# Tuning a minibinder against a Flavobacterium response regulator

The target was a response regulator receiver domain-containing protein from Flavobacterium.

Target sequence: MTNFIIVDDDNTSLLICTYTIHKFNPQAKVITFTEPEIALDKIAKGFGNYNEDIQTILFLDINMPTMTGWDFLDVFNNFDFKIKKRFLIYILSSSIEDFENKAIKYPFVTGYLSKPLKLHYLQDICSSQMPNLINY

Starting binder sequence: MLTKKERKELESIRNLLAFATSEDDNKDVYVVEEKGKKVAKDPTKKTEKEYEEKGIKLTKDQQKELLKKVEKILKEN

Modelled complex:
Amino acid sequence: MTNFIIVDDDNTSLLICTYTIHKFNPQAKVITFTEPEIALDKIAKGFGNYNEDIQTILFLDINMPTMTGWDFLDVFNNFDFKIKKRFLIYILSSSIEDFENKAIKYPFVTGYLSKPLKLHYLQDICSSQMPNLINY
Amino acid sequence: MLTKKERKELESIRNLLAFATSEDDNKDVYVVEEKGKKVAKDPTKKTEKEYEEKGIKLTKDQQKELLKKVEKILKEN
């Protein structure tokens, strides 16, 4: 069972992601946040997280007005490892630029994807073949 | 020349158009105008007739042409 979290200040992006995820798996639990600070607070509190078997995929936007996705990752990285290990983090960005310097600083980011979220991204992510970086 | 806000708005519109014209899309996503803004709507939550009465319905070819124009603006700015 896999949960999805989307952090993006753009409601259009949240709609696209939710639609695509439910097309992939209609029973998927999708939680969305337009405010990255609220998402971080919920993650830190574990969503009442007492179920250690649940893997969560996090799609994270970069360009958000109060806190960038990079700022988000700086805060997230300071969380207890017990929390962090439950997340597979993918950057989902309007443009895929060269993230080599960022990849070095944030080695715990699993992949980098371009918007819109596509069905084949989800197929690759949820298969036994776990793509580390997707550039399209 | 695009401001940061204008660029972000165009990137949102580009995202919507790329989604609406994607091979993945089995359902029509309607672009409607609400309060002077263009907004994507999930047709599973509203009838197609209501969308047609409240907004502009673009063909897939028109959406693809608009996508190309938006991408050109973003690339050049």

All the structures and binding outcomes here were predicted by computer, and none was checked by experiment.

## The first helix and its neighbouring loops

Round 1 made three swaps in the starting binder, our initial reference: Phe19Val, Asp24Ser and Lys41Val. Phe19, on the first helix, lay against the target's Ile16, Tyr19 and Pro116. Asp24, in the following loop, hydrogen-bonded with target Lys23 and Leu119, while Lys41, on the second strand, had no lasting contact. The modelled interface deteriorated sharply, and no reliable binding arrangement emerged. Valine may have been too small to replace the ring, although the swaps could not be judged separately.

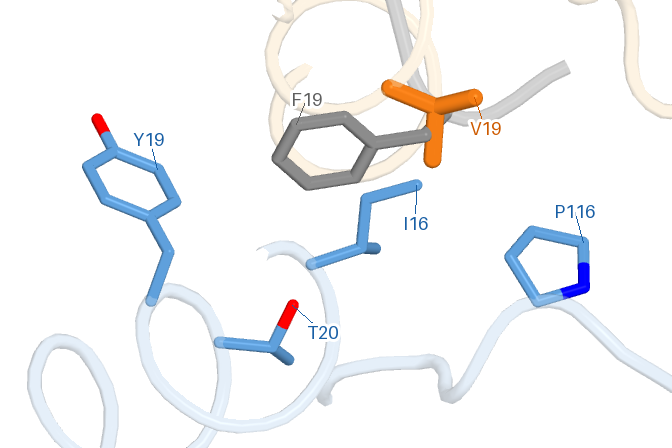
Phe19Val is shown with the old side chain in gray, the new one in orange, and target Ile16, Tyr19, Thr20 and Pro116 in blue. Each close-up shows one of several predicted models, with close polar atoms joined by dashes; the text goes by what most predictions agree on, which may be fewer bonds.

Round 2 paired Glu11Asp with Asp24Ala. Glu11, on the first helix, rested against target Ser94, and Asp24 both touched target Leu119 and hydrogen-bonded to its backbone. This variant was expected to be a much weaker binder, and it could not be placed with confidence. Alanine has no hydrogen-bonding side chain, which might have loosened the loop.

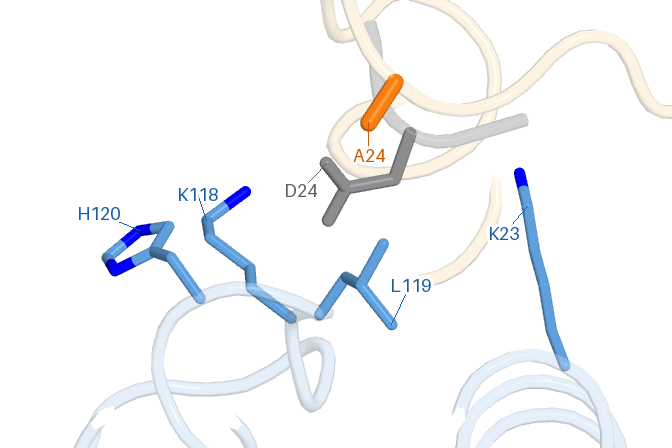
Asp24Ala is laid onto the earlier design's pose, near target Lys23, Lys118, Leu119 and His120.

Round 3 combined Asn15Ser, Asp24Asn and Lys27Arg. Asn15 reached from the first helix to target Lys115 and Pro116. In the loop, Asp24 met target Lys23 and Leu119, and Lys27 had no regular partner. The modelled interface deteriorated greatly, leaving no trustworthy contacts to inspect. A shorter side chain at position 15 or the loss of charge at 24 could have contributed.

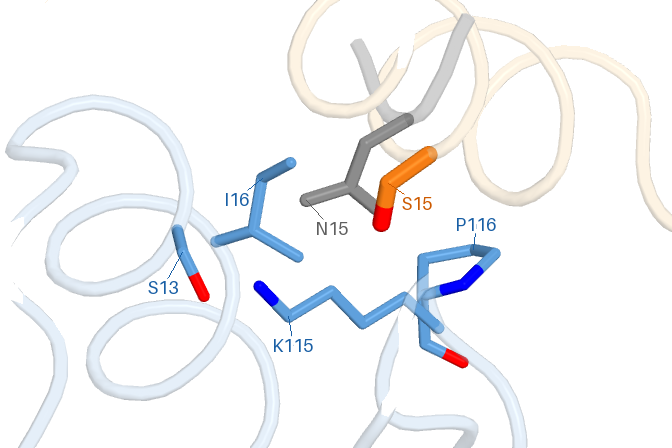
Asn15Ser is overlaid on the earlier pose, with target Ser13, Ile16, Lys115 and Pro116.

In round 4, the swaps were Phe19Asn, Asp25Met and Ala40Leu. Phe19 covered target Ile16, Tyr19 and Pro116, the loop residue Asp25 only grazed target Tyr19 and Lys23, and Ala40, on the second strand, made no persistent contact. The prediction was for a far weaker binder with no settled position. A small polar amide was probably a poor match for that largely hydrophobic patch, though it was not tested alone.

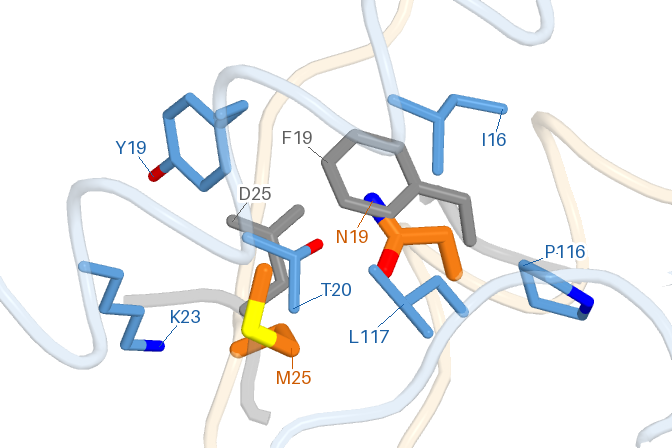
Phe19Asn and Asp25Met are placed on the earlier pose, with target residues including Ile16, Tyr19, Lys23 and Pro116.

## The third helix and the loop beyond the second strand

Round 5 tried Lys60Glu alone, reversing a charge on the third helix at a site with no consistent target contact. The modelled interface deteriorated, and the binder's placement became uncertain. The contacts did not explain why.

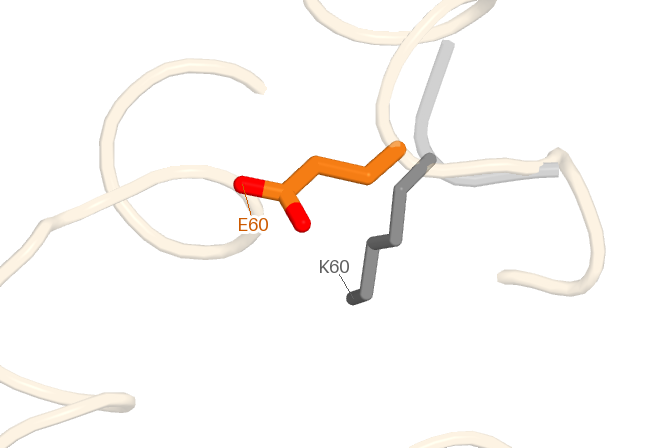
Lys60Glu is shown with no target residue near enough to draw.

Round 6 brought together Lys8Glu, Leu16Thr and Asp42Gly. On the first helix, Lys8 formed a salt bridge with target Asp9 and a hydrogen bond to the backbone of target Asn63, while Leu16 leaned on target Thr12. Asp42, in a loop, had no stable partner on the target. A much weaker binder was expected, with no dependable model of the complex. Glutamate facing target Asp9 would plausibly be repelled, but the other swaps may also have mattered.

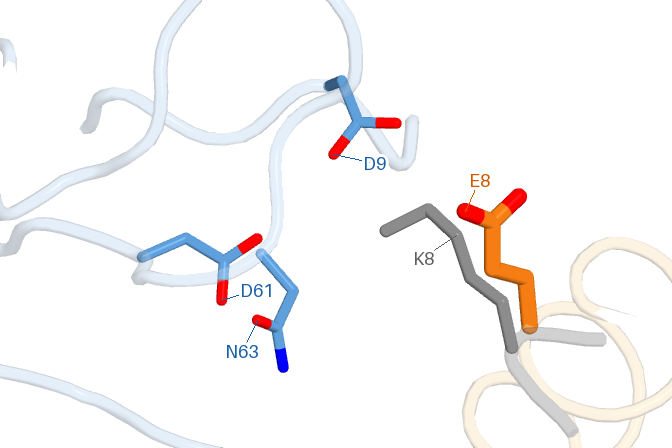
Lys8Glu is superimposed on the earlier pose, beside target Asp9, Asp61 and Asn63.

Round 7 changed only that unengaged loop residue, through Asp42Leu. The modelled interface improved greatly, and this design became the reference. Leu42 settled against target Leu15 and Ile16, and the binder's Thr44 also reached Leu15, although its Asp24 lost the hydrogen bond to target Leu119. Leucine probably buried a greasy part of the target helix that a charged aspartate could not comfortably cover. With a single swap, the credit was clear.

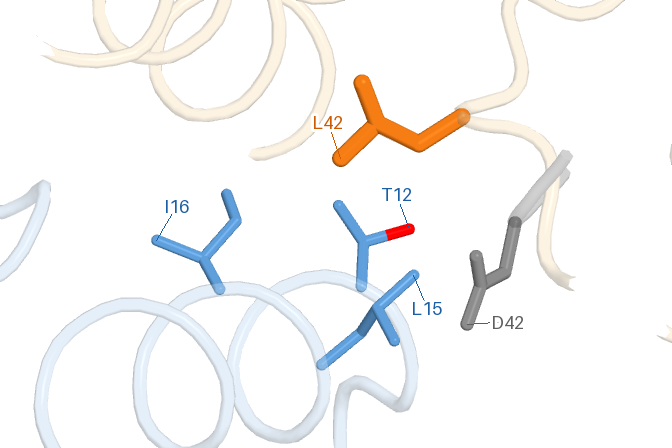
Asp42Leu is shown with the old binder laid onto the new pose, near target Thr12, Leu15 and Ile16.

## Around the target's Ser94, Ile16 and Tyr19

With Leu42 in place, round 8 introduced Glu11Gln, Asn15Trp and Phe19Trp along the first helix. Glu11 had touched target Ser94, Asn15 the target's Lys115 and Pro116, and Phe19 the adjoining hydrophobic patch. The modelled interface deteriorated severely, and no convincing arrangement was found. Two bulky tryptophans a helical turn apart may have crowded the surface around target Pro116.

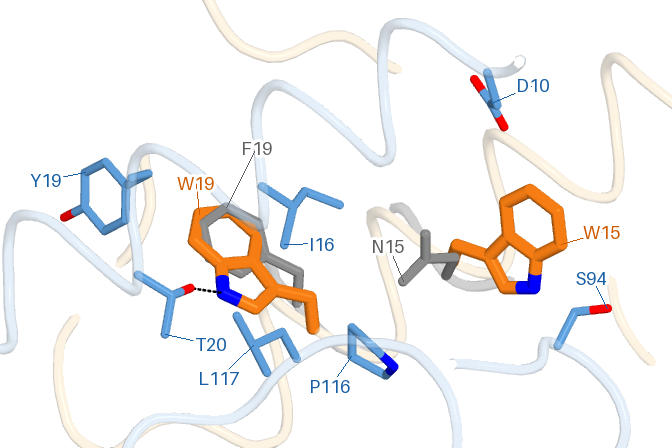
Phe19Trp and Asn15Trp appear with target residues including Asp10, Ile16, Tyr19, Ser94 and Pro116.

Round 9 tested Glu11Asp, Lys27His and Lys68Ser. Glu11 lay against target Ser94, Lys27 now brushed target Tyr19, and Lys68, on the third helix, had no sustained contact. The variant was expected to be a stronger binder, so all three swaps entered the reference. Asp11 kept the contact with target Ser94, His27 rested on target Tyr19, and the binder's Asp25 gained packing against target Lys23, while Ser68 stayed unengaged. Contact between the histidine and tyrosine rings was a plausible reason, though unproven. Since Glu11Asp was accommodated here, Asp24Ala looked the likelier cause of the loss in round 2.

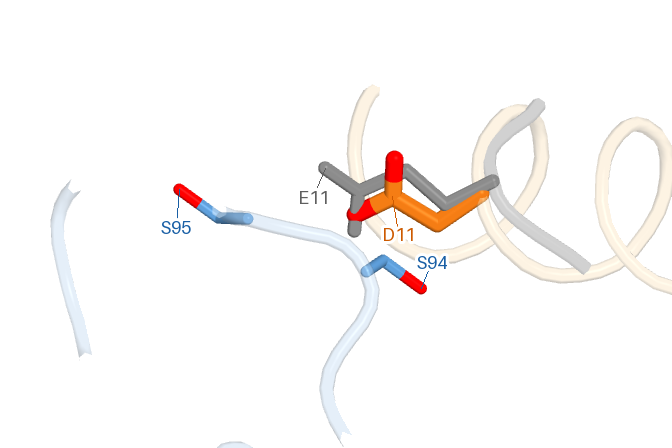
Glu11Asp is shown next to target Ser94 and Ser95.

Round 10 made the swaps Phe19Met and Leu42Ser. Both old residues touched target Ile16, with Phe19 also reaching the target's Tyr19 and Pro116, and Leu42 its Leu15. Predicted binding was far weaker, and the binder could not be positioned reliably. Serine presumably gave up leucine's hydrophobic contact, and flexible methionine may have been an imperfect substitute for a flat ring.

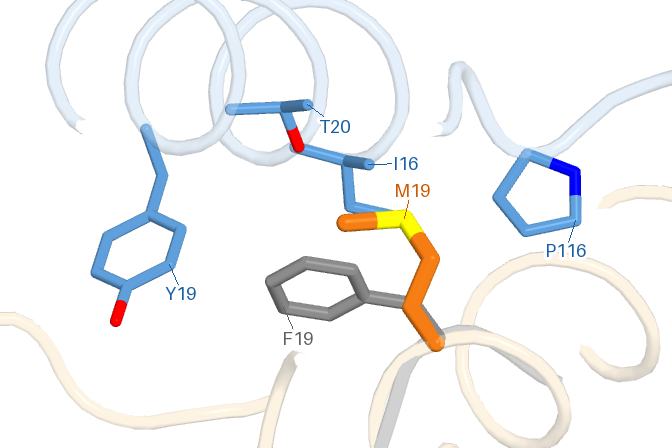
Phe19Met is laid onto the earlier pose, among target Ile16, Tyr19, Thr20 and Pro116.

Round 11 consisted of Asp25Trp. This loop aspartate had lain against target Lys23 and formed a salt bridge with it. The modelled interface was essentially unchanged in quality, and the reference stayed. Trp25 spread across target Tyr19, Thr20 and Lys23, so broader packing may have roughly paid for the missing charge pair.

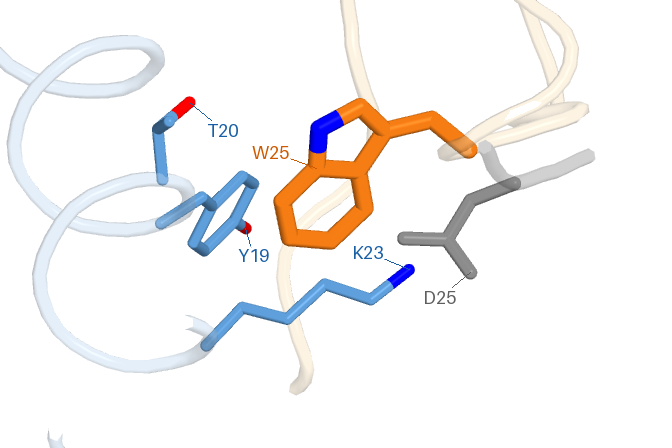
Asp25Trp appears alongside target Tyr19, Thr20 and Lys23.

Round 12 put leucines on the first helix with Lys8Leu and Phe19Leu. Lys8 had bonded to target Asp9 and Asn63, and Phe19 had covered target Ile16, Tyr19 and Pro116. The result was expected to be a much weaker binder, and its contacts could not be assigned. Leucine offers neither lysine's charge nor phenylalanine's aromatic face, and either loss might have been responsible.

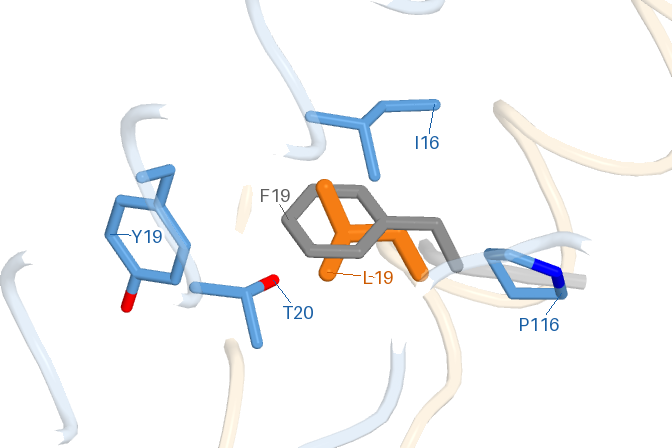
Phe19Leu is shown with target Ile16, Tyr19, Thr20 and Pro116.

Round 13 joined Arg14Val to Leu42Val. Arg14, on the first helix, hydrogen-bonded to the backbone of target Lys115, while Leu42 sat on target Leu15 and Ile16. The modelled interface deteriorated markedly, with no credible placement. A valine side chain cannot supply arginine's hydrogen bond, and at position 42 it may have lacked leucine's reach.

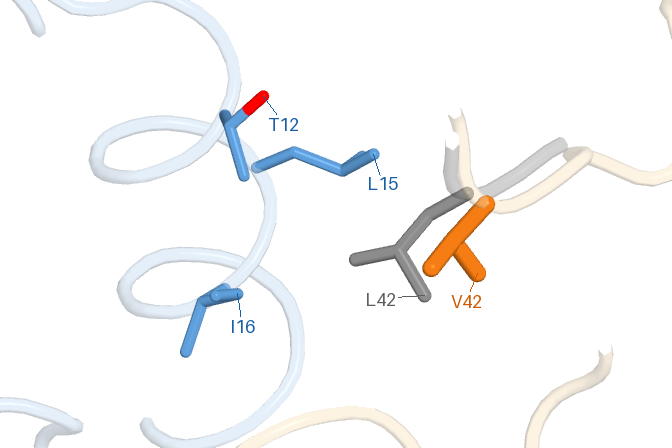
Leu42Val is overlaid on the earlier pose, beside target Thr12, Leu15 and Ile16.

## Around the target's Asp9, Lys23 and Lys118

Round 14 combined Lys8Gly and Asp25Tyr. Both old residues made salt bridges, Lys8 with target Asp9 and Asp25 with target Lys23. This design was expected to be a weaker binder. Tyr25 hydrogen-bonded to target Thr20 and lay against it and the target's Lys23 and Leu119, but Gly8 held no lasting contact. Losing lysine's interactions, perhaps along with some helix stability, probably outweighed whatever tyrosine offered.

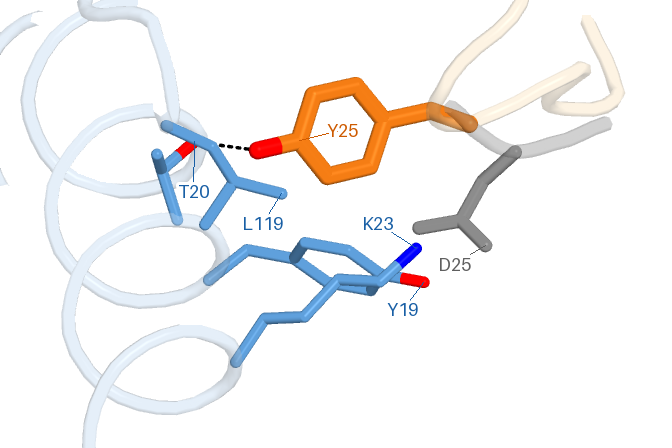
Asp25Tyr is shown among target Tyr19, Thr20, Lys23 and Leu119.

Round 15 altered the loop after the first helix with Ser22Asp and Asp25Met. Ser22 had no regular partner, while Asp25 paired with target Lys23. The modelled interface improved, and both swaps passed into the reference. Asp22 formed a salt bridge with target Lys118, and Met25 lay along target Thr20 and Lys23. Elsewhere, the binder's Asn15 reached target Ile16, its Asp24 met target Leu119, and its Pro43 backbone hydrogen-bonded to target Tyr19. The new charge pair and nonpolar packing may together have seated the loop better, but neither swap was isolated.

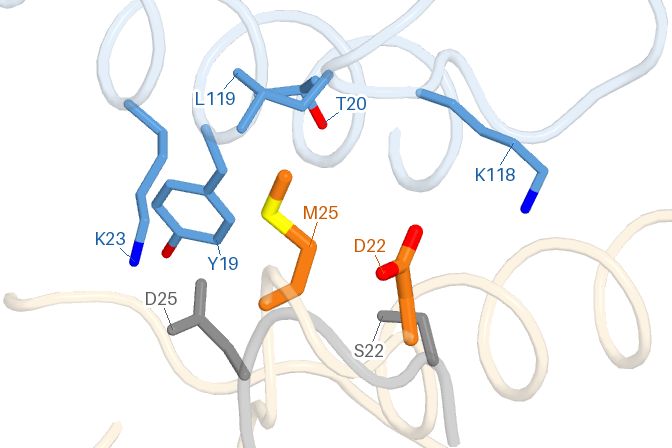
Asp25Met and Ser22Asp appear with target Tyr19, Thr20, Lys23, Lys118 and Leu119.

Round 16 applied Arg14Glu, Phe19Gly and Asp22Arg. Arg14 had bonded to the backbone of target Lys115, Phe19 had occupied the hydrophobic patch, and Asp22 had paired with target Lys118. A far weaker binder was predicted, without a well-defined complex. The likely costs included a lost hydrogen bond, an uncovered patch and repulsion between arginine and lysine, in unknown proportions.

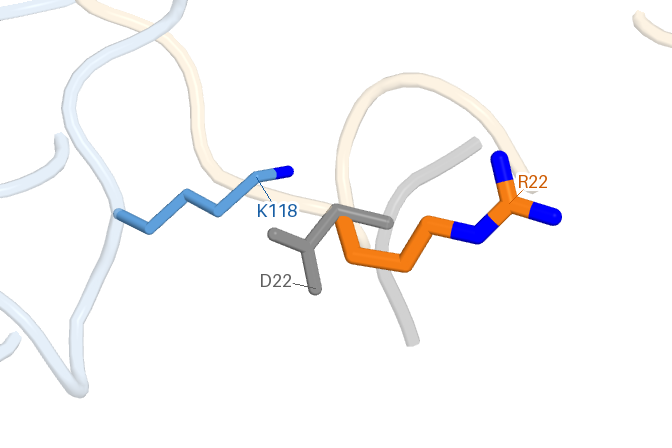
Asp22Arg is superimposed on the earlier pose, next to target Lys118.

Round 17 paired Lys8Leu with Thr44Leu. Lys8 engaged target Asp9 and Asn63, and the loop residue Thr44 touched target Leu15. The modelled interface deteriorated substantially. Leu8 merely rested against target Asn63, while Leu44 contacted target Leu15 and Tyr19. The binder's Met25 also reached target Tyr19, but its Pro43 lost the hydrogen bond there, and its Asn15 left target Ile16. As in the other rounds that replaced Lys8, losing its polar interactions was a plausible cause, although Leu44 may also have disturbed its loop.

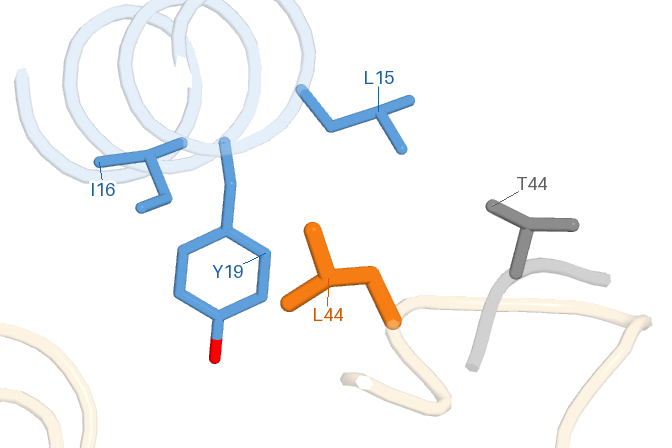
Thr44Leu is shown beside target Leu15, Ile16 and Tyr19.

## What this target wanted from a binder

The best design overall came from round 15. It carried Glu11Asp, Ser22Asp, Asp25Met, Lys27His, Asp42Leu and Lys68Ser, had a confidently modelled interface, and was expected to be a much stronger binder than the start.

Final binder sequence: MLTKKERKELDSIRNLLAFATDEDMNHDVYVVEEKGKKVAKLPTKKTEKEYEEKGIKLTKDQQKELLSKVEKILKEN

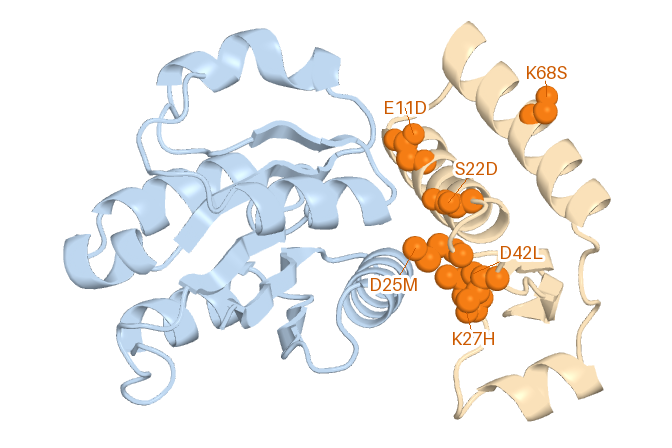
The whole final complex is shown with the target in pale blue, the binder in pale orange, and side chains that differ from the start as orange spheres.

The predictions favored hydrophobic coverage around target Ile16, supplied by binder Phe19 and Leu42. Leucine at 42 had the clearest evidence, because it was tested alone. Every variant replacing Phe19 fared much worse, though always with other swaps present.

Along the first helix, they favored a positive Lys8 facing target Asp9, Arg14 bonding to the target backbone, and a modestly sized Asn15. Either acidic residue could serve at position 11. Binder Ser12, Leu16 and Ala18 added contacts whose individual worth was untested.

In the following loop, the preferred combination was an acidic residue at 22 for target Lys118, aspartate retained at 24, methionine at the fairly tolerant position 25, and histidine at 27 against target Tyr19.

The predictions argued against small or polar replacements at binder positions 19 and 42, paired bulky rings at 15 and 19, and like charges opposite target Asp9 or Lys118. They favored extra packing only in designs that also kept the Lys8 salt bridge.